# Fitting a minibinder to an Alba-like domain from Paramecium

A lone tyrosine supplies the only aromatic ring in this binding site. It sits on a strand of the target, a Paramecium protein annotated as a DNA/RNA-binding protein Alba-like domain-containing protein, of which the sequence here may be just one domain. Beside the strands runs a helix bearing both greasy and charged side chains.

Target: MKIHKKAAFNEIFVKHDAHINRYIKRIIQLFEEGIQTVLIHGLSASIEKCVRIALQIIDQYCGITYKIKTSSQDNKSGIHIELKKQLLI

Starting minibinder, 69 residues: MSEEEEFSKENFDKVVAELQRHQARKGSGSGFEPISEEEVKRIKENAEDSEELAEGLEKLIRKAFEASA

Predicted structure:
């Protein structure tokens, strides 16, 4: 039973050298499986990709709500974007 | 230069450009606010370190997300 793993399963850590399409497909898959909340995390150069990913998801689905927080850890800044999709059943 | 570097003004500029490109693709001016170039300039001029730069960017991203949602 994996009801407590939500932080690892629905959290996406964006790497600065990866294509955003894989993250977008993963988020879409999670939403289609009935997961309602996805967390996107990125440090430094990855912040741009996090923003691009979030914007594309927001454009694709109606009713997406979001929360955005920036962080600072030692000498690295990061962004944390929560996307929440309401199920249209 | 695709390393895990400190968040820089170059990274900031890339994000702002992406937000502006997104808003231009939507083509909508009614009902939402485009990113203010004066606000962008103010954030870059006032930020004393990368943390303040990222915090200023959060405000810009929030506006863009609201325009898209």
């Amino acid at each position: 039973m994996k009801i407590h793993k939500k932080a690892a399963f629905n959290e996406i850590f964006v790497k600065h050298d990866a294509h955003i399409n894989r993250y977008i497909k993963r988020i879409i898959q999670l939403f289609e499986e009935g997961i309602q909340t996805v967390l996107i995390h990125g440090l430094s150069a990855s912040i741009e990709k996090c923003v691009r990913i979030a914007l594309q998801i927001i454009d694709q689905y109606c009713g997406i709500t979001y929360k955005i927080k920036t962080s600072s850890q030692d000498n690295k800044s990061g962004i944390h974007i929560e996307l929440k999709k309401q199920l249209l059943i | 230069m695709s390393e895990e570097e400190e968040f820089s003004k170059e990274n900031f500029d890339k994000v702002v450009a992406e937000l502006q490109r997104h808003q231009a693709r939507k083509g909508s001016g009614s009902g939402f606010e485009p990113i203010s170039e004066e606000e962008v300039k103010r954030i870059k001029e006032n930020a004393e370190d990368s943390e303040e730069l990222a915090e200023g960017l959060e405000k810009l991203i929030r506006k863009a997300f609201e325009a898209s949602a």

Every structure and every effect on binding described here was computed, not measured.

In the starting model, the binder's first helix lay along the target's helix, from Ile47 to Asp59. Its third helix ran mainly along the target's strands, from Tyr66 to Ser77, and its N-terminal loop reached the target's Ser44. Each trial mutated the best design so far, called the parent, and was compared with it.

## Trial 1: F7Y/K26R/F65L

Predicted affinity fell with F7Y/K26R/F65L. In the parent, Phe7 rested on the target's Ser44, Ile47 and Ser77, and Lys26 formed a salt bridge with the target's Asp59. Phe65 filled a hydrophobic pocket made of target residues Ala54, Leu55, Ile58, Tyr66, Ile68 and Ile81. The variant could not be placed reliably. Leucine may underfill that pocket, but any of the three mutations could be responsible.

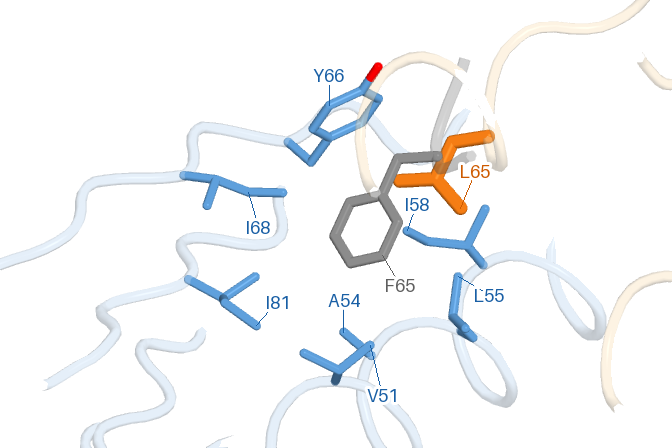
F65L beside the target's Leu55, Ile58, Tyr66 and Ile68, with the old side chain in gray, the new one in orange and target residues in blue. These views use one predicted model apiece and draw its polar contacts as dashes; the discussion ignores those that don't recur across predictions.

## Trial 2: E58D

E58D was predicted to be damaging. From the third helix, Glu58 had stretched across the target's Ile68, Lys69 and Thr70, hydrogen bonding to the threonine. Asp58 merely grazed Ile68, and the binder's Glu66 also lost its backbone hydrogen bond to the target's Tyr66. Aspartate keeps the charge but is one carbon shorter, which suggests that reach matters here.

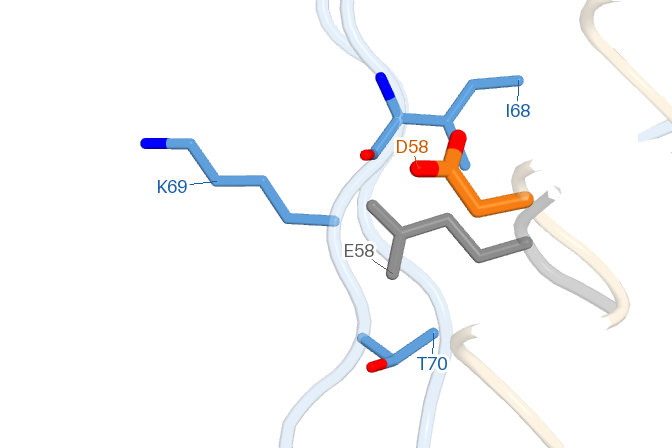
E58D with the target's Ile68, Lys69 and Thr70.

## Trial 3: E6D/K26Q/I61M

The E6D/K26Q/I61M variant was expected to be a weaker binder. The parent's Glu6 only brushed the target's Ser44 and Asn75, whereas Ile61 sat against the target's Val51 and Ile68. No trustworthy binding mode emerged. Glutamine at 26 cannot form a salt bridge, and methionine is more flexible than isoleucine, but their effects cannot be separated.

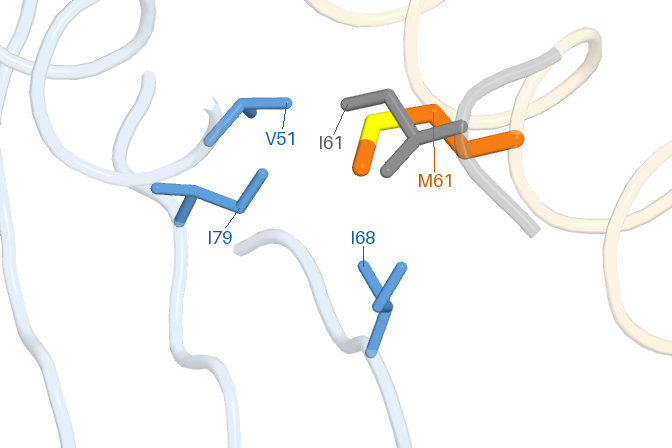
I61M with the target's Val51, Ile68 and Ile79.

## Trial 4: V15R

With V15R, predicted affinity dropped sharply. Val15, on the first helix, had nestled against the target's Ile47 and Glu48. An arginine might in principle pair with that glutamate, but the variant found no dependable position on the target. The space probably suits a compact side chain better than a long one.

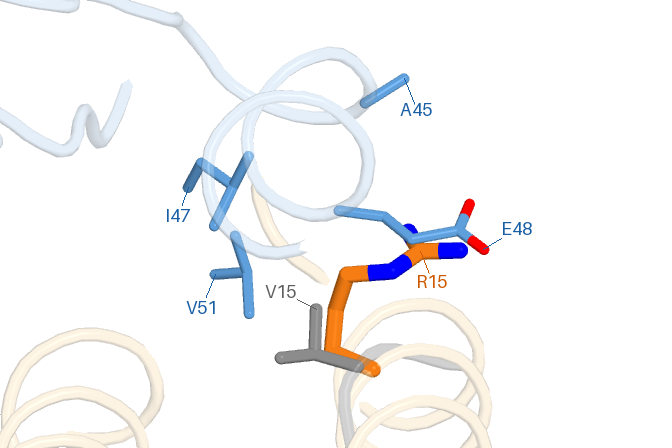
V15R laid onto the parent's pose, near the target's Ile47, Glu48 and Val51.

## Trial 5: E3A

E3A was predicted to be tolerated, with no real gain. Neither glutamate nor alanine at this spot in the N-terminal loop kept steady contact with the target, which fits the neutral result. The parent was retained.

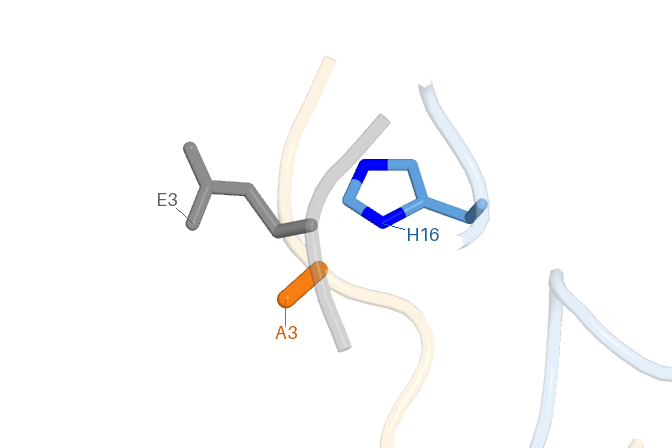
E3A and the target's His16.

## Trial 6: E58L

Predicted affinity hardly moved with E58L. Leucine gave up the hydrogen bond to the target's Thr70 and instead lay against target residues Ile47, Thr70, Ser77 and Ile79. The binder shifted, and its Phe7 and Val15 both left the target's Ile47. New hydrophobic contact may have roughly paid for what was lost, and the mutation was not kept.

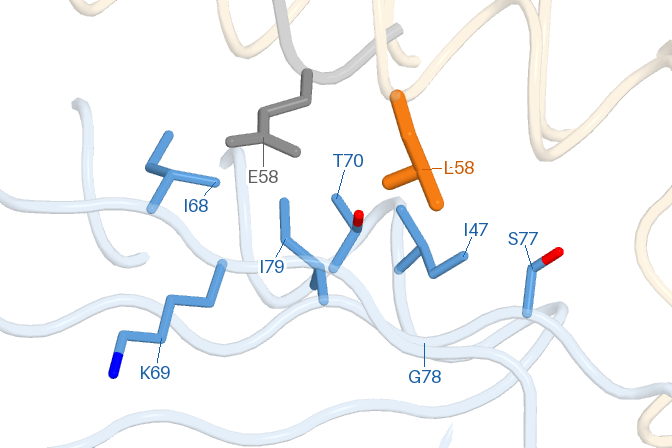
E58L among the target's Ile47, Thr70, Ser77 and Ile79.

## Trial 7: E55Y/L57M/F65N

E55Y/L57M/F65N was predicted to be severely damaging. The parent's Glu55 and Leu57 made only glancing contact with the target's Thr70 and Ile47, respectively, while Phe65 occupied the hydrophobic pocket. The variant's placement was uncertain. A small polar asparagine in that greasy pocket is the likeliest cause, though it was not tested alone.

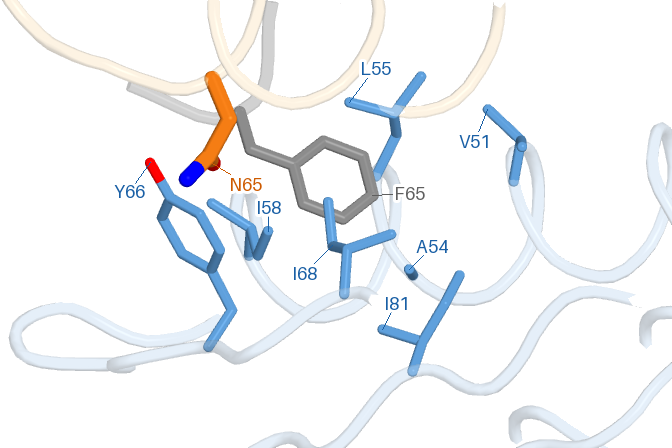
F65N laid onto the parent's pose, among the target's Leu55, Ile58, Tyr66, Ile68 and Ile81.

## Trial 8: L19F

Predicted affinity was lower for L19F. Leu19, on the first helix, had leaned on the target's Val51, and with phenylalanine the complex could not be modelled with confidence. Both residues are hydrophobic, so the size or rigidity of the ring may be the difficulty.

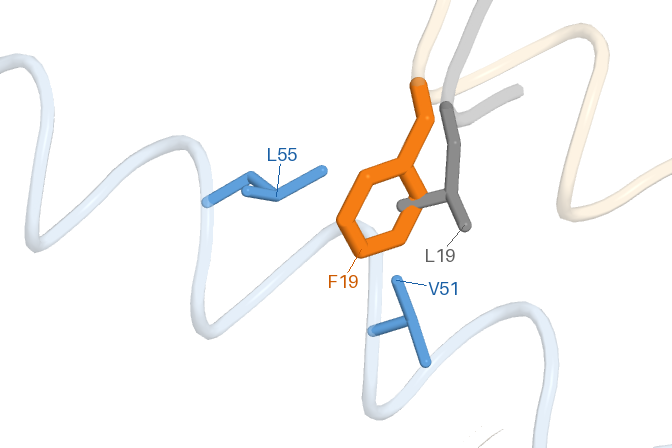
L19F beside the target's Val51 and Leu55.

## Trial 9: F7Y/E18A/E58L

F7Y/E18A/E58L was expected to be a much weaker binder. It gave no reliable structure to inspect. Alanine at 18 removed a side chain that had rested on the target's Arg52 and formed a salt bridge with it, while tyrosine at 7 added a hydroxyl to the ring beside the target's Ile47. Since E58L alone was neutral, suspicion falls on the other two mutations or on the combination.

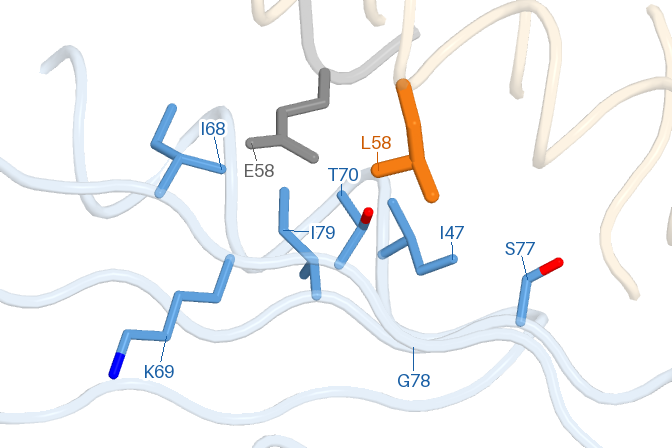
E58L with the target's Ile47, Thr70, Ser77 and Ile79.

## Trial 10: L19Y

L19Y lowered predicted affinity. As with phenylalanine, replacing the leucine that touched the target's Val51 left the binder without a convincing placement. Both rings fared worse, with or without a hydroxyl, which points toward aromatic bulk as the shared problem.

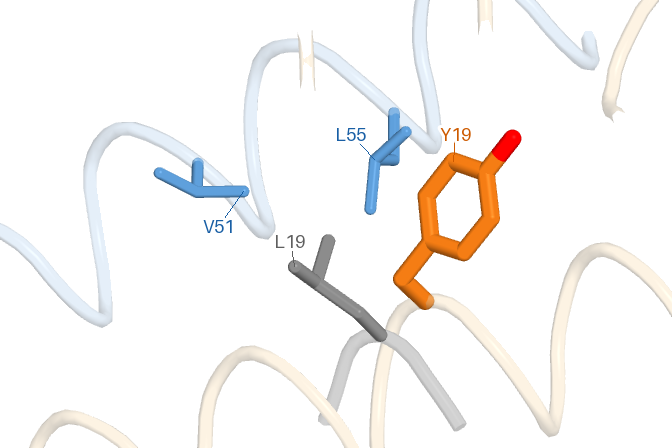
L19Y beside the target's Val51 and Leu55.

## Trial 11: E18L

E18L was predicted to be advantageous. Glu18 had occupied a mixed spot, forming a salt bridge with the target's Arg52 while sitting close to the like charge of the target's Glu48. Leu18 kept contact with Arg52 and added the neighboring Val51. Removing the repulsion and covering a hydrophobic residue apparently outweighed the lost salt bridge. This variant became the parent.

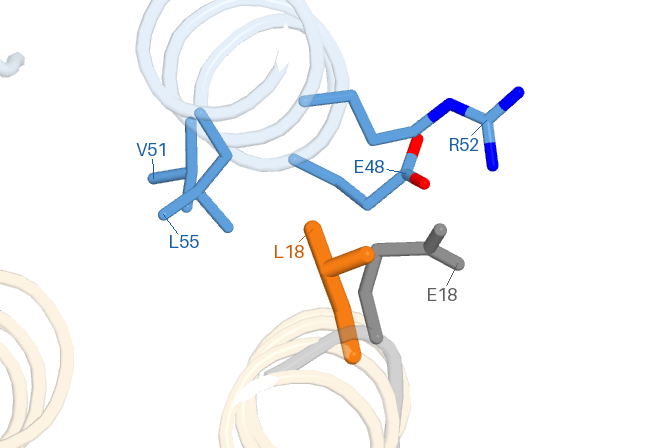
E18L with the target's Glu48, Val51, Arg52 and Leu55.

## Trial 12: V15M

Predicted affinity fell steeply with V15M. In the new parent, Val15 touched the target's Glu48 and Val51. Met15 touched Ile47 and Val51 instead, and the binder's Glu5 lost its backbone hydrogen bond to the target's Ser44. These changes hardly explain so large a drop. Together with V15R, though, the result suggests that long side chains fit poorly here, charged or not.

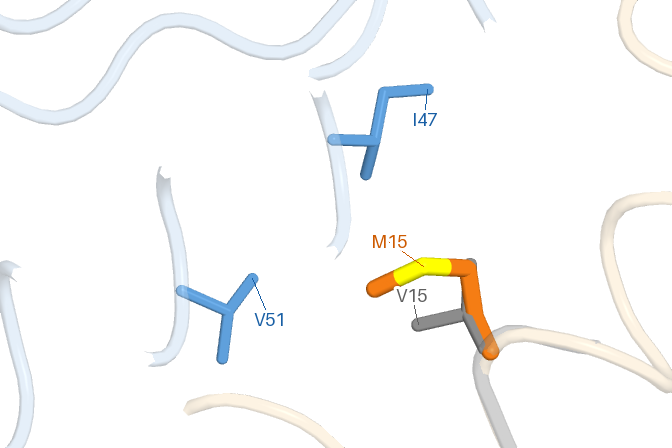
V15M, with the old binder laid onto the new pose, beside the target's Ile47 and Val51.

## Trial 13: E66D

E66D left predicted affinity essentially unchanged. Near the end of the third helix, Glu66 had only skimmed the target's Tyr66, whereas Asp66 formed hydrogen bonds with it, including through the backbone. Such bonds at the rim of an interface compete with water, which may be why they earned nothing. Glutamate stayed.

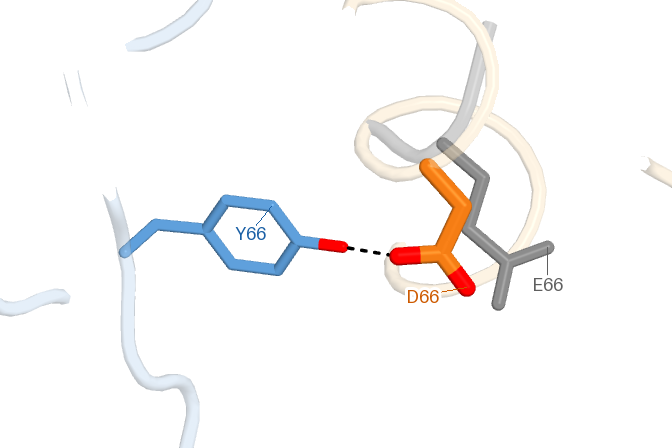
E66D next to the target's Tyr66.

## Trial 14: K14R/A54I/A64V

Predicted affinity rose with K14R/A54I/A64V. On the third helix, the binder's Ala54 had touched only the target's Thr70, but Ile54 spread over target residues Ile47, Thr70, Ser77 and Gly78. Arg14, like the lysine before it, just reached the target's Glu48. Val64 lightly met the target's Leu55, where alanine had made no steady contact.

Better filling at 54 is a plausible explanation, although no variant isolated it. All three mutations were carried forward.

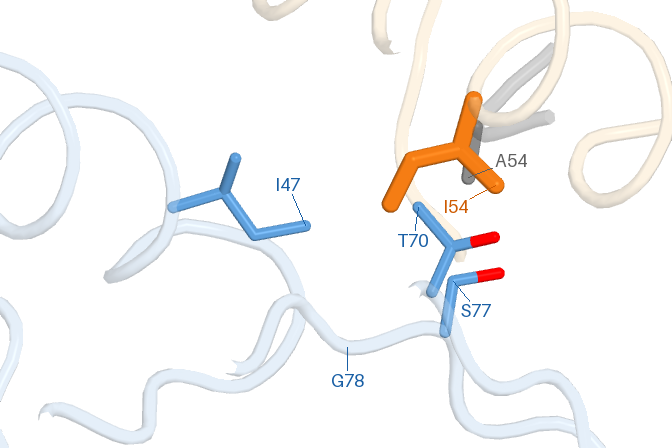
A54I with the target's Ile47, Thr70, Ser77 and Gly78.

## Trial 15: L18Y

The L18Y variant was expected to be a stronger binder. Tyr18 kept leucine's contacts with the target's Val51 and Arg52 and extended to its Leu55, against which the binder's Val64 also settled. A broad ring can cover hydrophobic side chains and lie along an arginine, which probably suits this stretch of helix. Position 18 thus accepted the very residue that had fared poorly at 19, and this design became the parent.

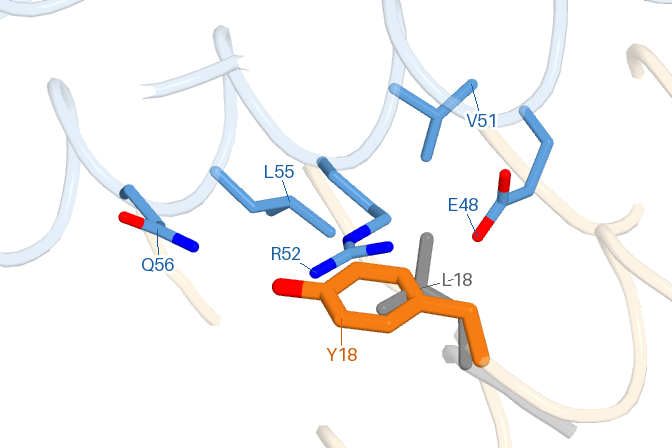
L18Y with the target's Val51, Arg52, Leu55 and Gln56.

## Trial 16: S68M

For S68M, predicted affinity was lower. Near the binder's C-terminus, Ser68 had faint contact with the target's Leu55 and Ile58, and Met68 pressed against both as well as Asp59. However, the binder's Tyr18 lost the target's Val51, and its Ala69 lost the target's Tyr66. The extra bulk may have gained local contact at the expense of the fit elsewhere.

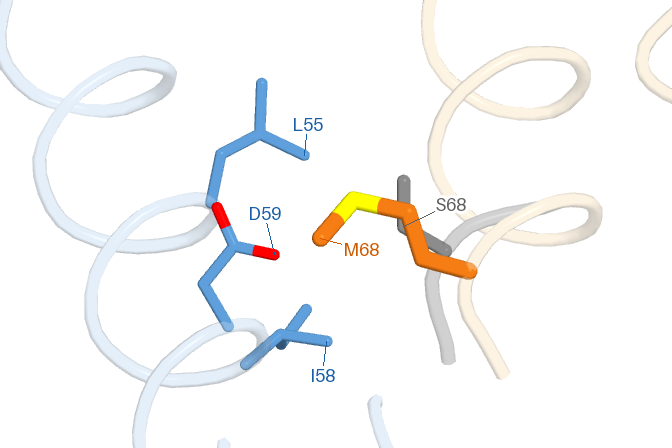
S68M with the target's Leu55, Ile58 and Asp59.

## Trial 17: I54E/R62K/A69V

I54E/R62K/A69V was predicted to be highly damaging. Glu54 hydrogen bonded to the target's Ser77 but lost isoleucine's contact with Thr70. Lys62 still touched the target's Ile68, though without arginine's hydrogen bond to its backbone. Val69 added the target's Ile58 to the existing contact with Tyr66.

Nearby, the binder's Ser50 lost its backbone hydrogen bond to Ser77. Putting a charge where isoleucine had sat may have been costly, but the blame cannot be assigned to one mutation.

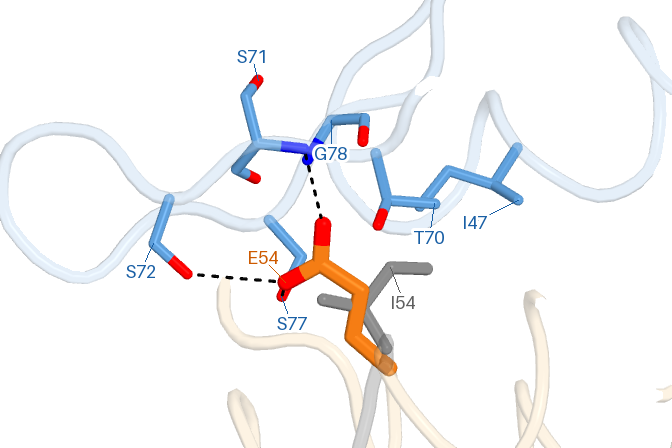
I54E with the target's Ile47, Thr70, Ser72 and Ser77.

## Trial 18: E5F

E5F was predicted to be tolerated, leaving affinity about level. Phe5, in the N-terminal loop, kept the backbone hydrogen bond to the target's Ser44 and added contact with the target's Lys76. A backbone bond needs no particular side chain, which may explain the indifference. The mutation was not adopted.

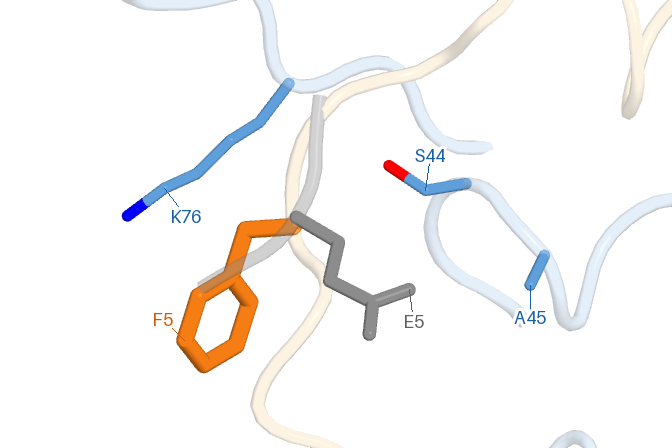
E5F with the target's Ser44, Ala45 and Lys76.

## What this target wants

The best design came from trial 15 and differed from the start by K14R/E18Y/A54I/A64V. Its predicted affinity was much higher than the starting design's, and its interface was modelled with confidence.

Final sequence: MSEEEEFSKENFDRVVAYLQRHQARKGSGSGFEPISEEEVKRIKENAEDSEELIEGLEKLIRKVFEASA

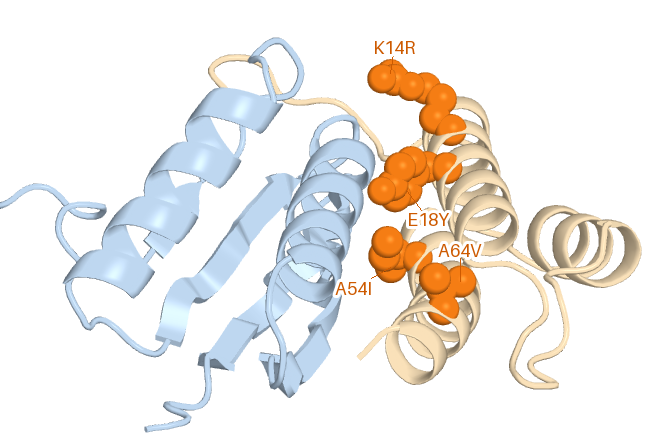
The final complex, with the target in pale blue, the binder in pale orange and side chains that differ from the start as orange spheres.

Along the target's helix, the predictions favor hydrophobic side chains of carefully matched size. The clearest evidence is at binder position 18, where leucine improved on glutamate and tyrosine improved on leucine, covering the target's Val51, Arg52 and Leu55. Its neighbors favor a compact valine at 15 and leucine at 19. In the final model, the binder's Arg14 and Lys26 flanked this patch with salt bridges to the target's Glu48 and Asp59, though neither was tested alone.

Toward the strands, the favored design places Phe65 in the pocket beside the target's Tyr66, with Ile61 and Val64 adding hydrophobic contact on the adjoining helix. Its Ile54 covers the target's Thr70 and Ser77, its Arg62 bonds to the backbone of the target's Ile68, and its Phe7 rests on the target's Ile47. These preferences come from contacts and combined mutations, so they are less certain. Position 58 appears to need either glutamate's reach to the target's Thr70 or leucine's hydrophobic bulk.

The predictions argue against long side chains at binder position 15, aromatic rings at 19, aspartate at 58 and methionine at 68. More tentatively, they disfavor a smaller or polar residue at 65 and a charge at 54. The substitutions tried at peripheral positions 3, 5 and 66 made little predicted difference, even when they added contacts.